The target is a HEAT repeat-containing protein from Pseudomonas.

Target sequence: MMNYQAPQPYNKRALEKAFASRDVKSICEALVSVALNDPDWRWAQSKCLEFLRNESPDVRGLAATCLGHIARIHRQLDKEKVLIALREHLDDNIISGQIADALDDIDMFLR

Starting nanobody, numbered sequentially along the chain: QLQLVESGGGLVQAGGSLRLSCTASGRAVSMGWFRQGPGKEREFVARIDGIFGGTYYADSVKGRFTISRDNAKNTLYLQMNSLKSEDTAVYYCAALSFSSDGRYVLFISWGKGTRVTVSS

Predicted structure:
């Protein structure tokens, strides 16, 4: 097995595979990477919105956080669509802090 | 949270080179370098995604700086070549990681910084 010390190029196929998995860790890692690194904010937004409905509260909470990151990084989202989706989770006590943080980010960066 | 220790800063002549190192106490999903020059705001320099790959550079350093990582040592490097006086700054290592309690909550950790001075 090769020892990889040099940086690997951005691997969108590995991201797509992680999103297709049922593994919470893999999905969470992919959400962070796409929100931070992918230049296609529409694709990044669509993945976060999809996983905002995930059965795992860890995935849902991180998806909300990552929508805030997209707003901060790209200064662009489909604001009305994203706000509707986030507000559907206002009663979710497990992720309420992450929902609130995402709403604050969107308000701050998409004015 | 993650402890980050930078080293390798110092005084160097313009046109010279330095290599910065940052050792992390644990694993991060993304690591990078920021810098703060005299009288300036902290600015992004370079970042590496440790899982899905990719290196990302500020325009001001492209072609001169190279970010790399030794995963076995949890160590991030910044090779700085063709240094200019405007590269004078305190350089900060930063890491984005998940909480250690098994939840996937993100947080950012910062090092204390290492000073780089480029003399003419």
């Amino acid at each position: 097995m090769m020892n990889y010390q040099a940086p690997q190029p951005y691997n969108k196929r590995a991201l797509e595979k992680a999103f297709a998995s049922r593994d919470v860790k893999s999905i969470c890692e992919a959400l962070v990477s796409v929100a931070l690194n992918d230049p296609d904010w529409r694709w990044a937004q669509s993945k976060c919105l999809e996983f905002l409905r995930n059965e795992s509260p860890d995935v849902r909470g991180l998806a909300a956080t990552c929508l805030g990151h997209i707003a901060r990084i790209h200064r662009q989202l489909d604001k009305e669509k994203v706000l509707i989706a986030l507000r559907e989770h206002l009663d979710d006590n497990i992720i309420s802090g992450q929902i609130a943080d995402a709403l604050d980010d969107i308000d701050m960066f998409l004015r | 949270q993650l402890q980050l220790v930078e080293s390798g800063g110092g005084l160097v002549q313009a046109g010279g080179s330095l290599r910065l190192s940052c050792t992390a106490s644990g694993r991060a999903v993304s690591m990078g370098w920021f810098r703060q020059g005299p009288g300036k705001e902290r600015e992004f320099v370079a970042r590496i995604d440790g899982i899905f790959g990719g290196t990302y550079y500020a325009d001001s350093v492209k072609g001169r700086f190279t970010i790399s990582r030794d995963n076995a040592k949890n160590t991030l490097y910044l090779q700085m070549n063709s240094l200019k006086s405007e590269d004078t700054a305190v350089y900060y290592c930063a890491a984005l990681s998940f909480s250690s309690d098994g939840r996937y909550v993100l947080f950012i950790s910062w090092g204390k910084g290492t000073r780089v001075t480029v003399s003419s």

All structures and binding outcomes here are computed predictions, not measurements.

## Design 1: Phe52 to Met

With Phe52 to Met, predicted binding is greatly weakened relative to the starting nanobody, which remains the working design. Phe52 nestles among target Ala14, Leu15, Ala18, Glu29, Ala30 and Ser33, and shares a backbone hydrogen bond with target Asn11. The variant cannot be placed reliably, suggesting that flexible methionine does not replace a flat ring between these helices.

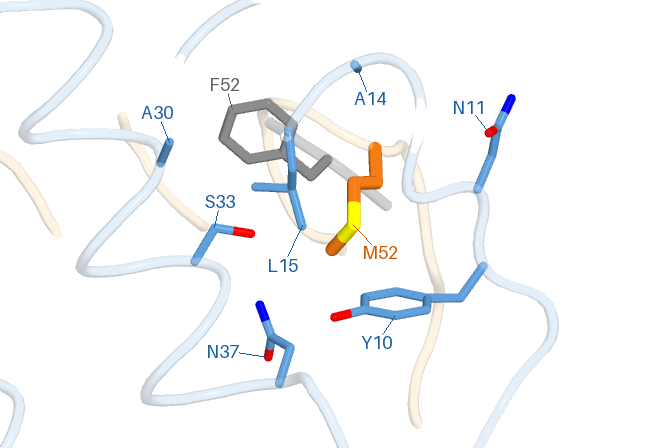
Phe52 to Met near target Asn11, Ala14, Leu15 and Ala30, with the old side chain gray, the new one orange and target residues blue. The close-ups each come from a single predicted structure, whose polar contacts are dashed; only those that persist from model to model count as bonds in the text.

## Design 2: Arg47 to Tyr, Gly53 to Phe

Swapping Arg47 to Tyr and Gly53 to Phe is expected to leave a much weaker binder than the working design. Arg47 hydrogen-bonds to target Asn37, while Gly53 skims the target loop at Gln8, Pro9 and Tyr10. No dependable complex emerges; losing the bond or crowding the loop could each be responsible.

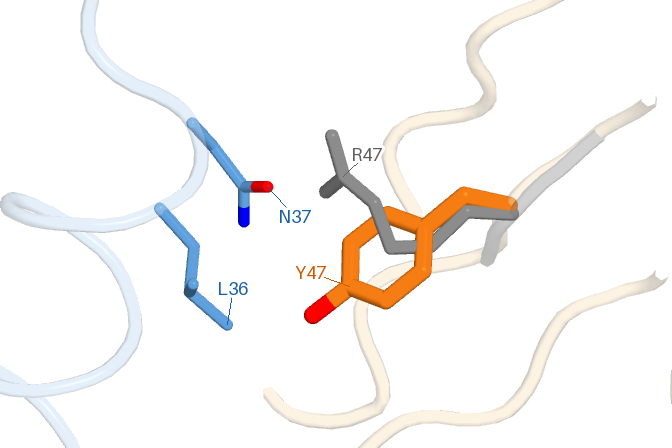
Arg47 to Tyr, overlaid on the earlier pose beside target Leu36 and Asn37.

## Design 3: Val29 to Leu

Val29 to Leu, compared with the working design, produces tighter predicted binding and is carried forward. Valine grazes target Val32, whereas leucine grazes target Glu29, and binder Leu96 loses its packing against target Leu36. These contacts do not explain the gain.

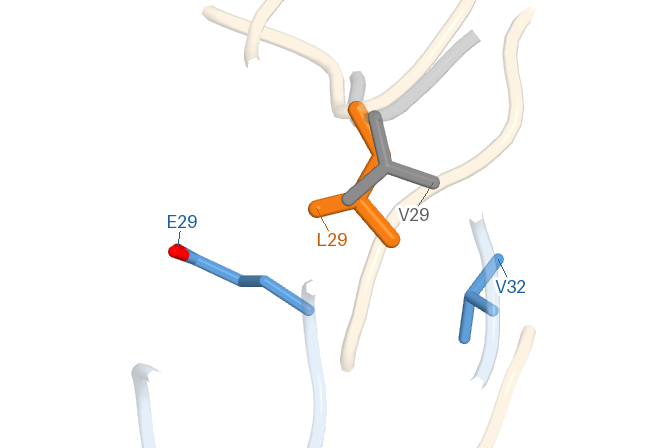
Binder Val29 to Leu beside target Glu29 and Val32.

## Design 4: Ser30 to Glu

If Ser30 to Glu is tested, it is predicted to come out behind the working design. Serine has no stable target contact, while glutamate hydrogen-bonds to target Asn37, and binder Leu29 now rests against target Glu29. The added contacts leave the loss unexplained, and this design is set aside.

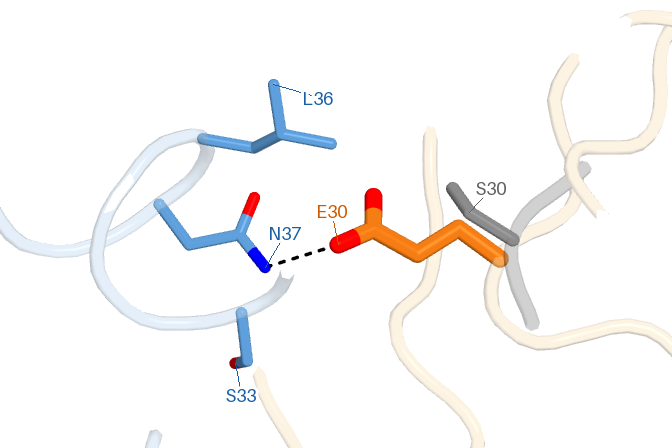
Ser30 to Glu with target Ser33, Leu36 and Asn37.

## Design 5: Ser30 to Glu, Gly50 to Leu

Ser30 to Glu with Gly50 to Leu is computed to be better than the working design, and both are kept. Glu30 again bonds to target Asn37, and binder Leu29 again meets target Glu29. Only Leu50 separates this from the previous design, so it makes the difference, although neither residue at position 50 touches the target consistently. It may steady the binder loop by replacing a flexible glycine.

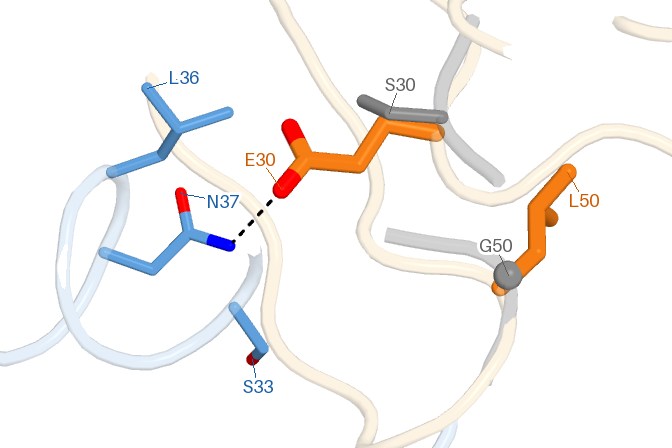
Ser30 to Glu and Gly50 to Leu with target Ser33, Leu36 and Asn37.

## Design 6: Gly54 to Leu, Tyr56 to Thr

For Gly54 to Leu with Tyr56 to Thr, the prediction is sharply weakened binding relative to the working design. Gly54 makes a backbone-to-backbone hydrogen bond with target Gln8, and Tyr56 leans on target Asn37. The variant's placement is uncertain. Leucine may obstruct the backbone pairing, or threonine may cover too little surface.

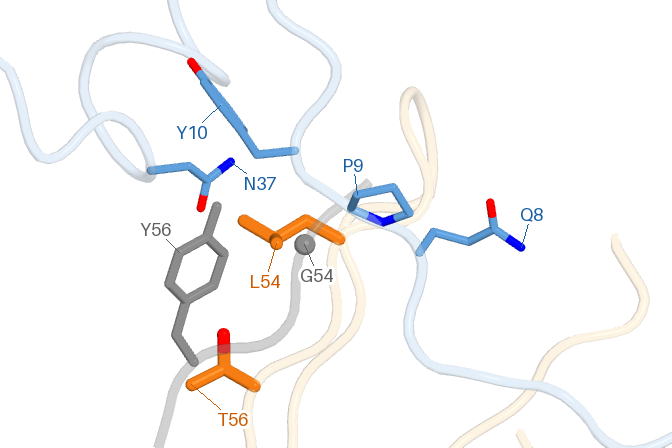
Gly54 to Leu and Tyr56 to Thr with target Gln8, Pro9, Tyr10 and Asn37.

## Design 7: Gly54 to Ala, Tyr56 to Phe

Changing Gly54 to Ala and Tyr56 to Phe is expected to give a weaker binder than the working design. Phe56 preserves the contact with target Asn37, but Ala54 trades the bond with target Gln8 for contact with Tyr10. Binder Phe52 also gains target Tyr10 and loses Ala18. The missing backbone bond is a plausible cause, though neither substitution is isolated.

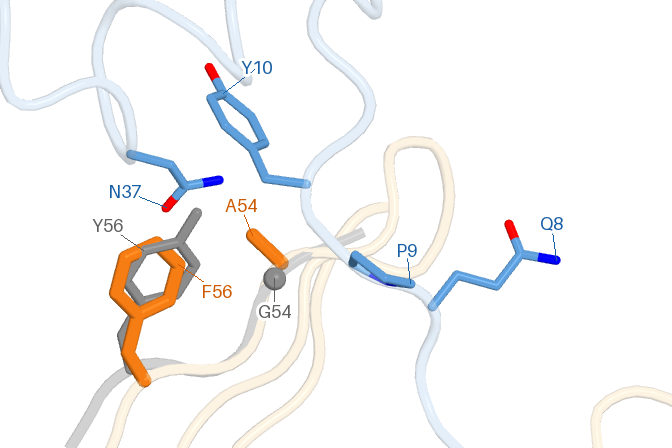
Gly54 to Ala and Tyr56 to Phe with target Gln8, Pro9, Tyr10 and Asn37.

## Design 8: Phe52 to Trp, Tyr104 to Arg

Phe52 to Trp with Tyr104 to Arg produces far looser modelled binding than the working design. Phe52 occupies the pocket around target Ala14 and Ala30, while Tyr104 covers target Val24, Lys25, Cys28 and Asp58. No trustworthy arrangement remains. Tryptophan may be too large, and arginine may fit poorly beside the target's positive Lys25.

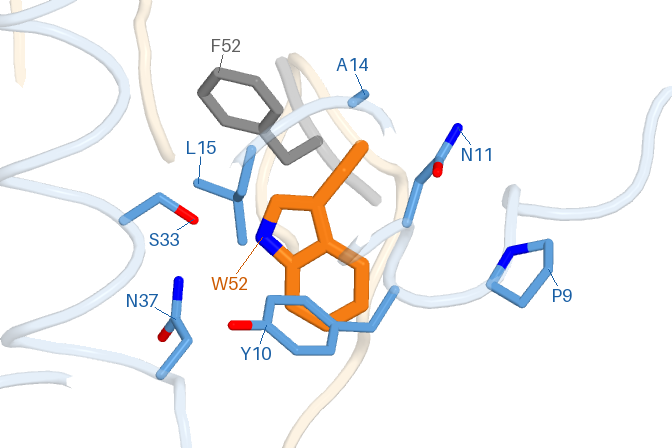
Phe52 to Trp, overlaid on the earlier pose near target Asn11, Ala14, Leu15 and Ser33.

## Design 9: Tyr56 to Asn, Tyr104 to Glu

If tested together, Tyr56 to Asn and Tyr104 to Glu are expected to fall far behind the working design. The rings lying against target Asn37 and the patch around target Cys28 both give way to smaller polar groups, and the complex is no longer reliably predicted. Lost aromatic packing at either site could account for this.

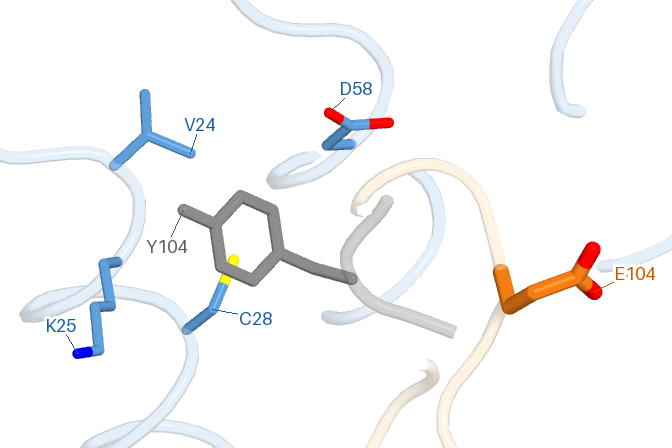
Tyr104 to Glu, overlaid on the earlier pose with target Val24, Lys25, Cys28 and Asp58.

## Design 10: Leu96 to Val, Ile108 to Phe

Against the working design, Leu96 to Val with Ile108 to Phe is predicted to be better, and both are carried forward. Leu96 only brushes target Val32 and Leu36, whereas valine settles against Leu36. Ile108 has no consistent partner, but phenylalanine reaches target His69. A closer hydrophobic fit, ring-to-ring packing, or both may supply the gain.

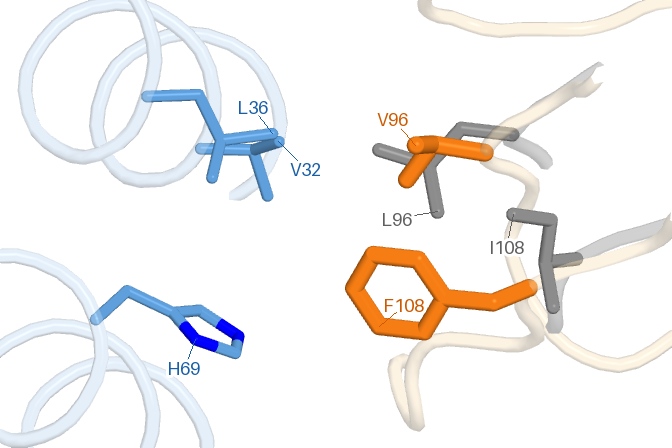
Leu96 to Val and Ile108 to Phe with target Val32, Leu36 and His69.

## Design 11: Arg47 to Ser, Phe52 to Tyr

With Arg47 to Ser and Phe52 to Tyr, computed binding is severely weakened relative to the working design. Arg47 loses its hydrogen bonds to target Asn37 and the Leu36 backbone, and position 52 leaves its pocket. The binder shifts, neither new residue holds a contact, and binder Thr55 parts from target Pro7. Serine probably lacks the reach, and the pocket may not accept a hydroxyl.

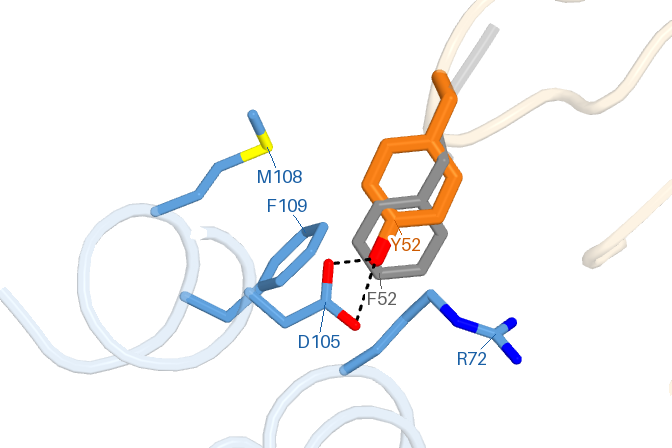
Phe52 to Tyr, with the old binder overlaid on the new pose and target Arg72, Asp105, Met108 and Phe109 drawn.

## Design 12: Gly53 to Trp

Swapping Gly53 to Trp is predicted to leave a far weaker binder than the working design. Glycine lies lightly along target Gln8, Pro9 and Tyr10, and with tryptophan no convincing complex forms. This suggests that the binder loop needs either glycine's small size or its backbone freedom.

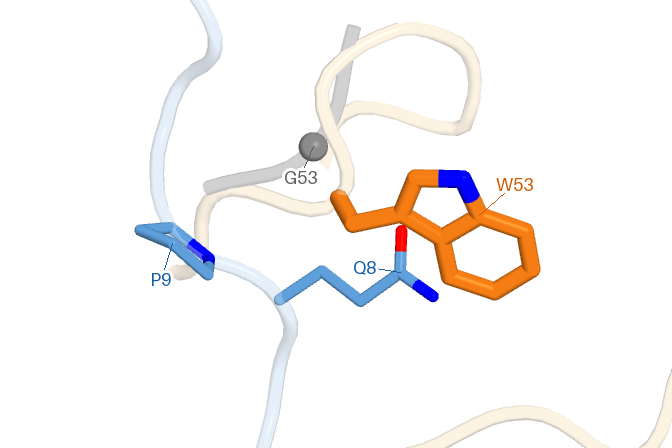
Gly53 to Trp, overlaid on the earlier pose beside target Gln8 and Pro9.

## Design 13: Ile51 to Tyr

Ile51 to Tyr, compared with the working design, produces much looser predicted binding. Isoleucine rests against target Glu29; tyrosine keeps that contact and adds a hydrogen bond to it, but the binder moves. Accommodating the ring probably costs more than the bond returns.

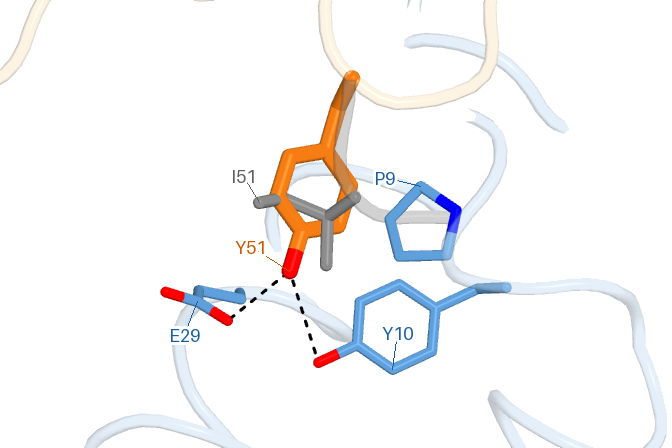
Ile51 to Tyr with target Pro9, Tyr10 and Glu29.

## Design 14: Leu29 to Ile, Tyr104 to Leu

If Leu29 to Ile with Tyr104 to Leu is tested, it is expected to trail the working design by a wide margin. Binder Leu29 contacts target Glu29 and Val32, and Tyr104 covers the patch around target Cys28. Neither replacement keeps a stable contact, the binder repositions, and its Val96 leaves target Leu36. Altered branching or the missing ring may be responsible, since both replacements are hydrophobic.

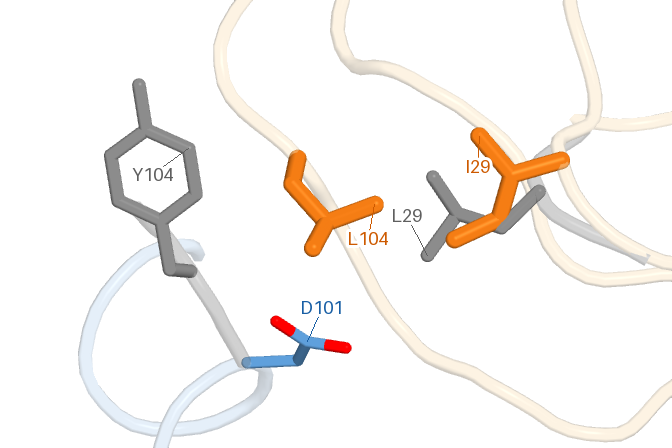
Tyr104 to Leu and Leu29 to Ile, with the old binder overlaid on the new pose and target Asp101 drawn.

## Design 15: Phe52 to Gly, Gly53 to Leu

Phe52 to Gly with Gly53 to Leu is computed to be far worse than the working design. The pair removes the ring from the pocket around target Ala14 and adds bulk beside target Gln8 and Pro9. Either could explain why the variant finds no well-defined placement.

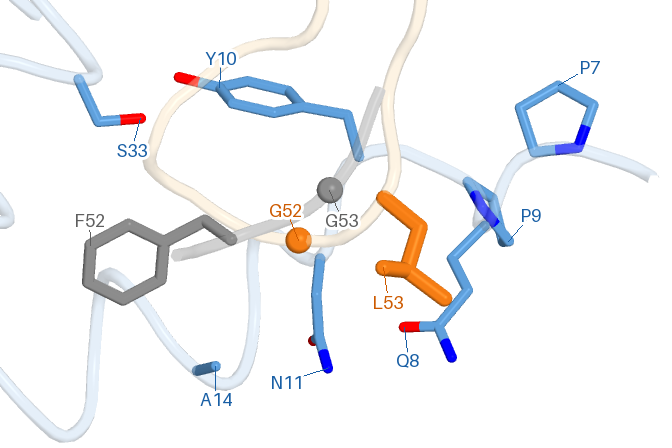
Phe52 to Gly and Gly53 to Leu, overlaid on the earlier pose with target Gln8, Pro9, Asn11 and Ala14.

## Design 16: Leu106 to Phe

For Leu106 to Phe, predicted binding is greatly weakened relative to the working design. Leucine fits against target Val32 and Leu62, while the variant cannot be positioned with confidence. This hydrophobic site probably lacks room for a rigid ring.

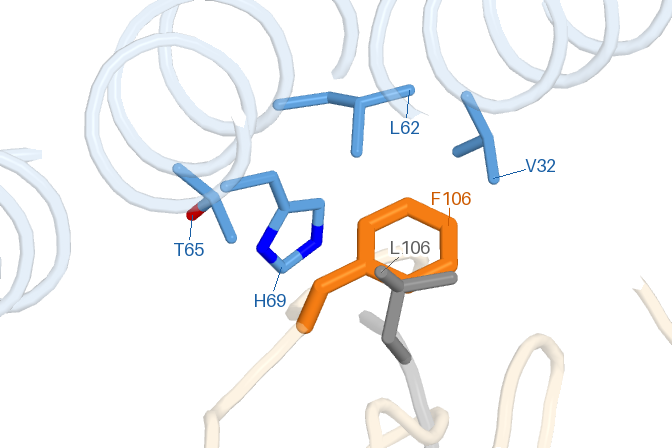
Leu106 to Phe with target Val32, Leu62, Thr65 and His69.

## What the target wants from a binder

Design 10 is the best overall and is predicted to bind far better than the start. It carries Val29 to Leu, Ser30 to Glu, Gly50 to Leu, Leu96 to Val and Ile108 to Phe.

Final sequence: QLQLVESGGGLVQAGGSLRLSCTASGRALEMGWFRQGPGKEREFVARIDLIFGGTYYADSVKGRFTISRDNAKNTLYLQMNSLKSEDTAVYYCAAVSFSSDGRYVLFFSWGKGTRVTVSS

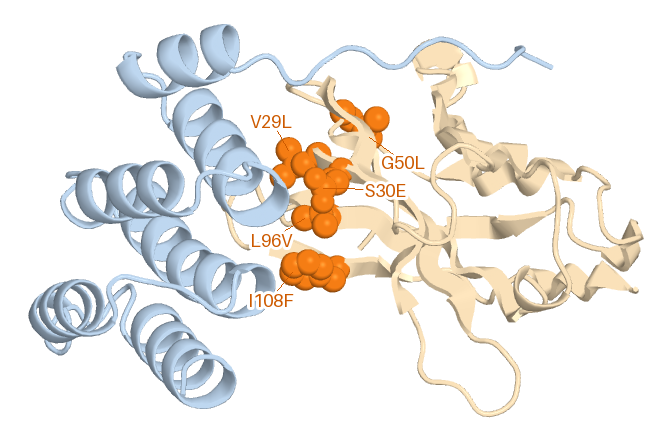
The final complex, with the target pale blue, the binder pale orange and side chains that differ from the start as orange spheres.

The predictions favor phenylalanine at binder position 52, in the pocket lined by target Ala14, Leu15, Ala18 and Ala30. They also favor glycines at 53 and 54, which probably let the binder backbone approach target Gln8 and Asn11. Every design replacing one of these binder residues fares worse, though most carry a second substitution.

Along the target helices, the preference is for closely sized hydrophobic side chains: binder Leu106 against target Val32 and Leu62, and binder Leu29 and Ile51 against target Glu29. Binder Val96 and Phe108, facing target Leu36 and His69, are supported as a pair. Tyrosines at binder positions 56 and 104 appear worth keeping, on evidence from paired substitutions only. Binder Phe98 spans target Cys28, Glu29, Val32 and Leu62 but is never varied.

Around target Asn37, the favored design offers polar partners: binder Arg47, the unvaried Asp49, and Glu30, which comes out ahead only alongside Leu50. The predictions discourage bulky rings at binder positions 51, 53 and 106, and an added hydrogen bond does not by itself signal a better design.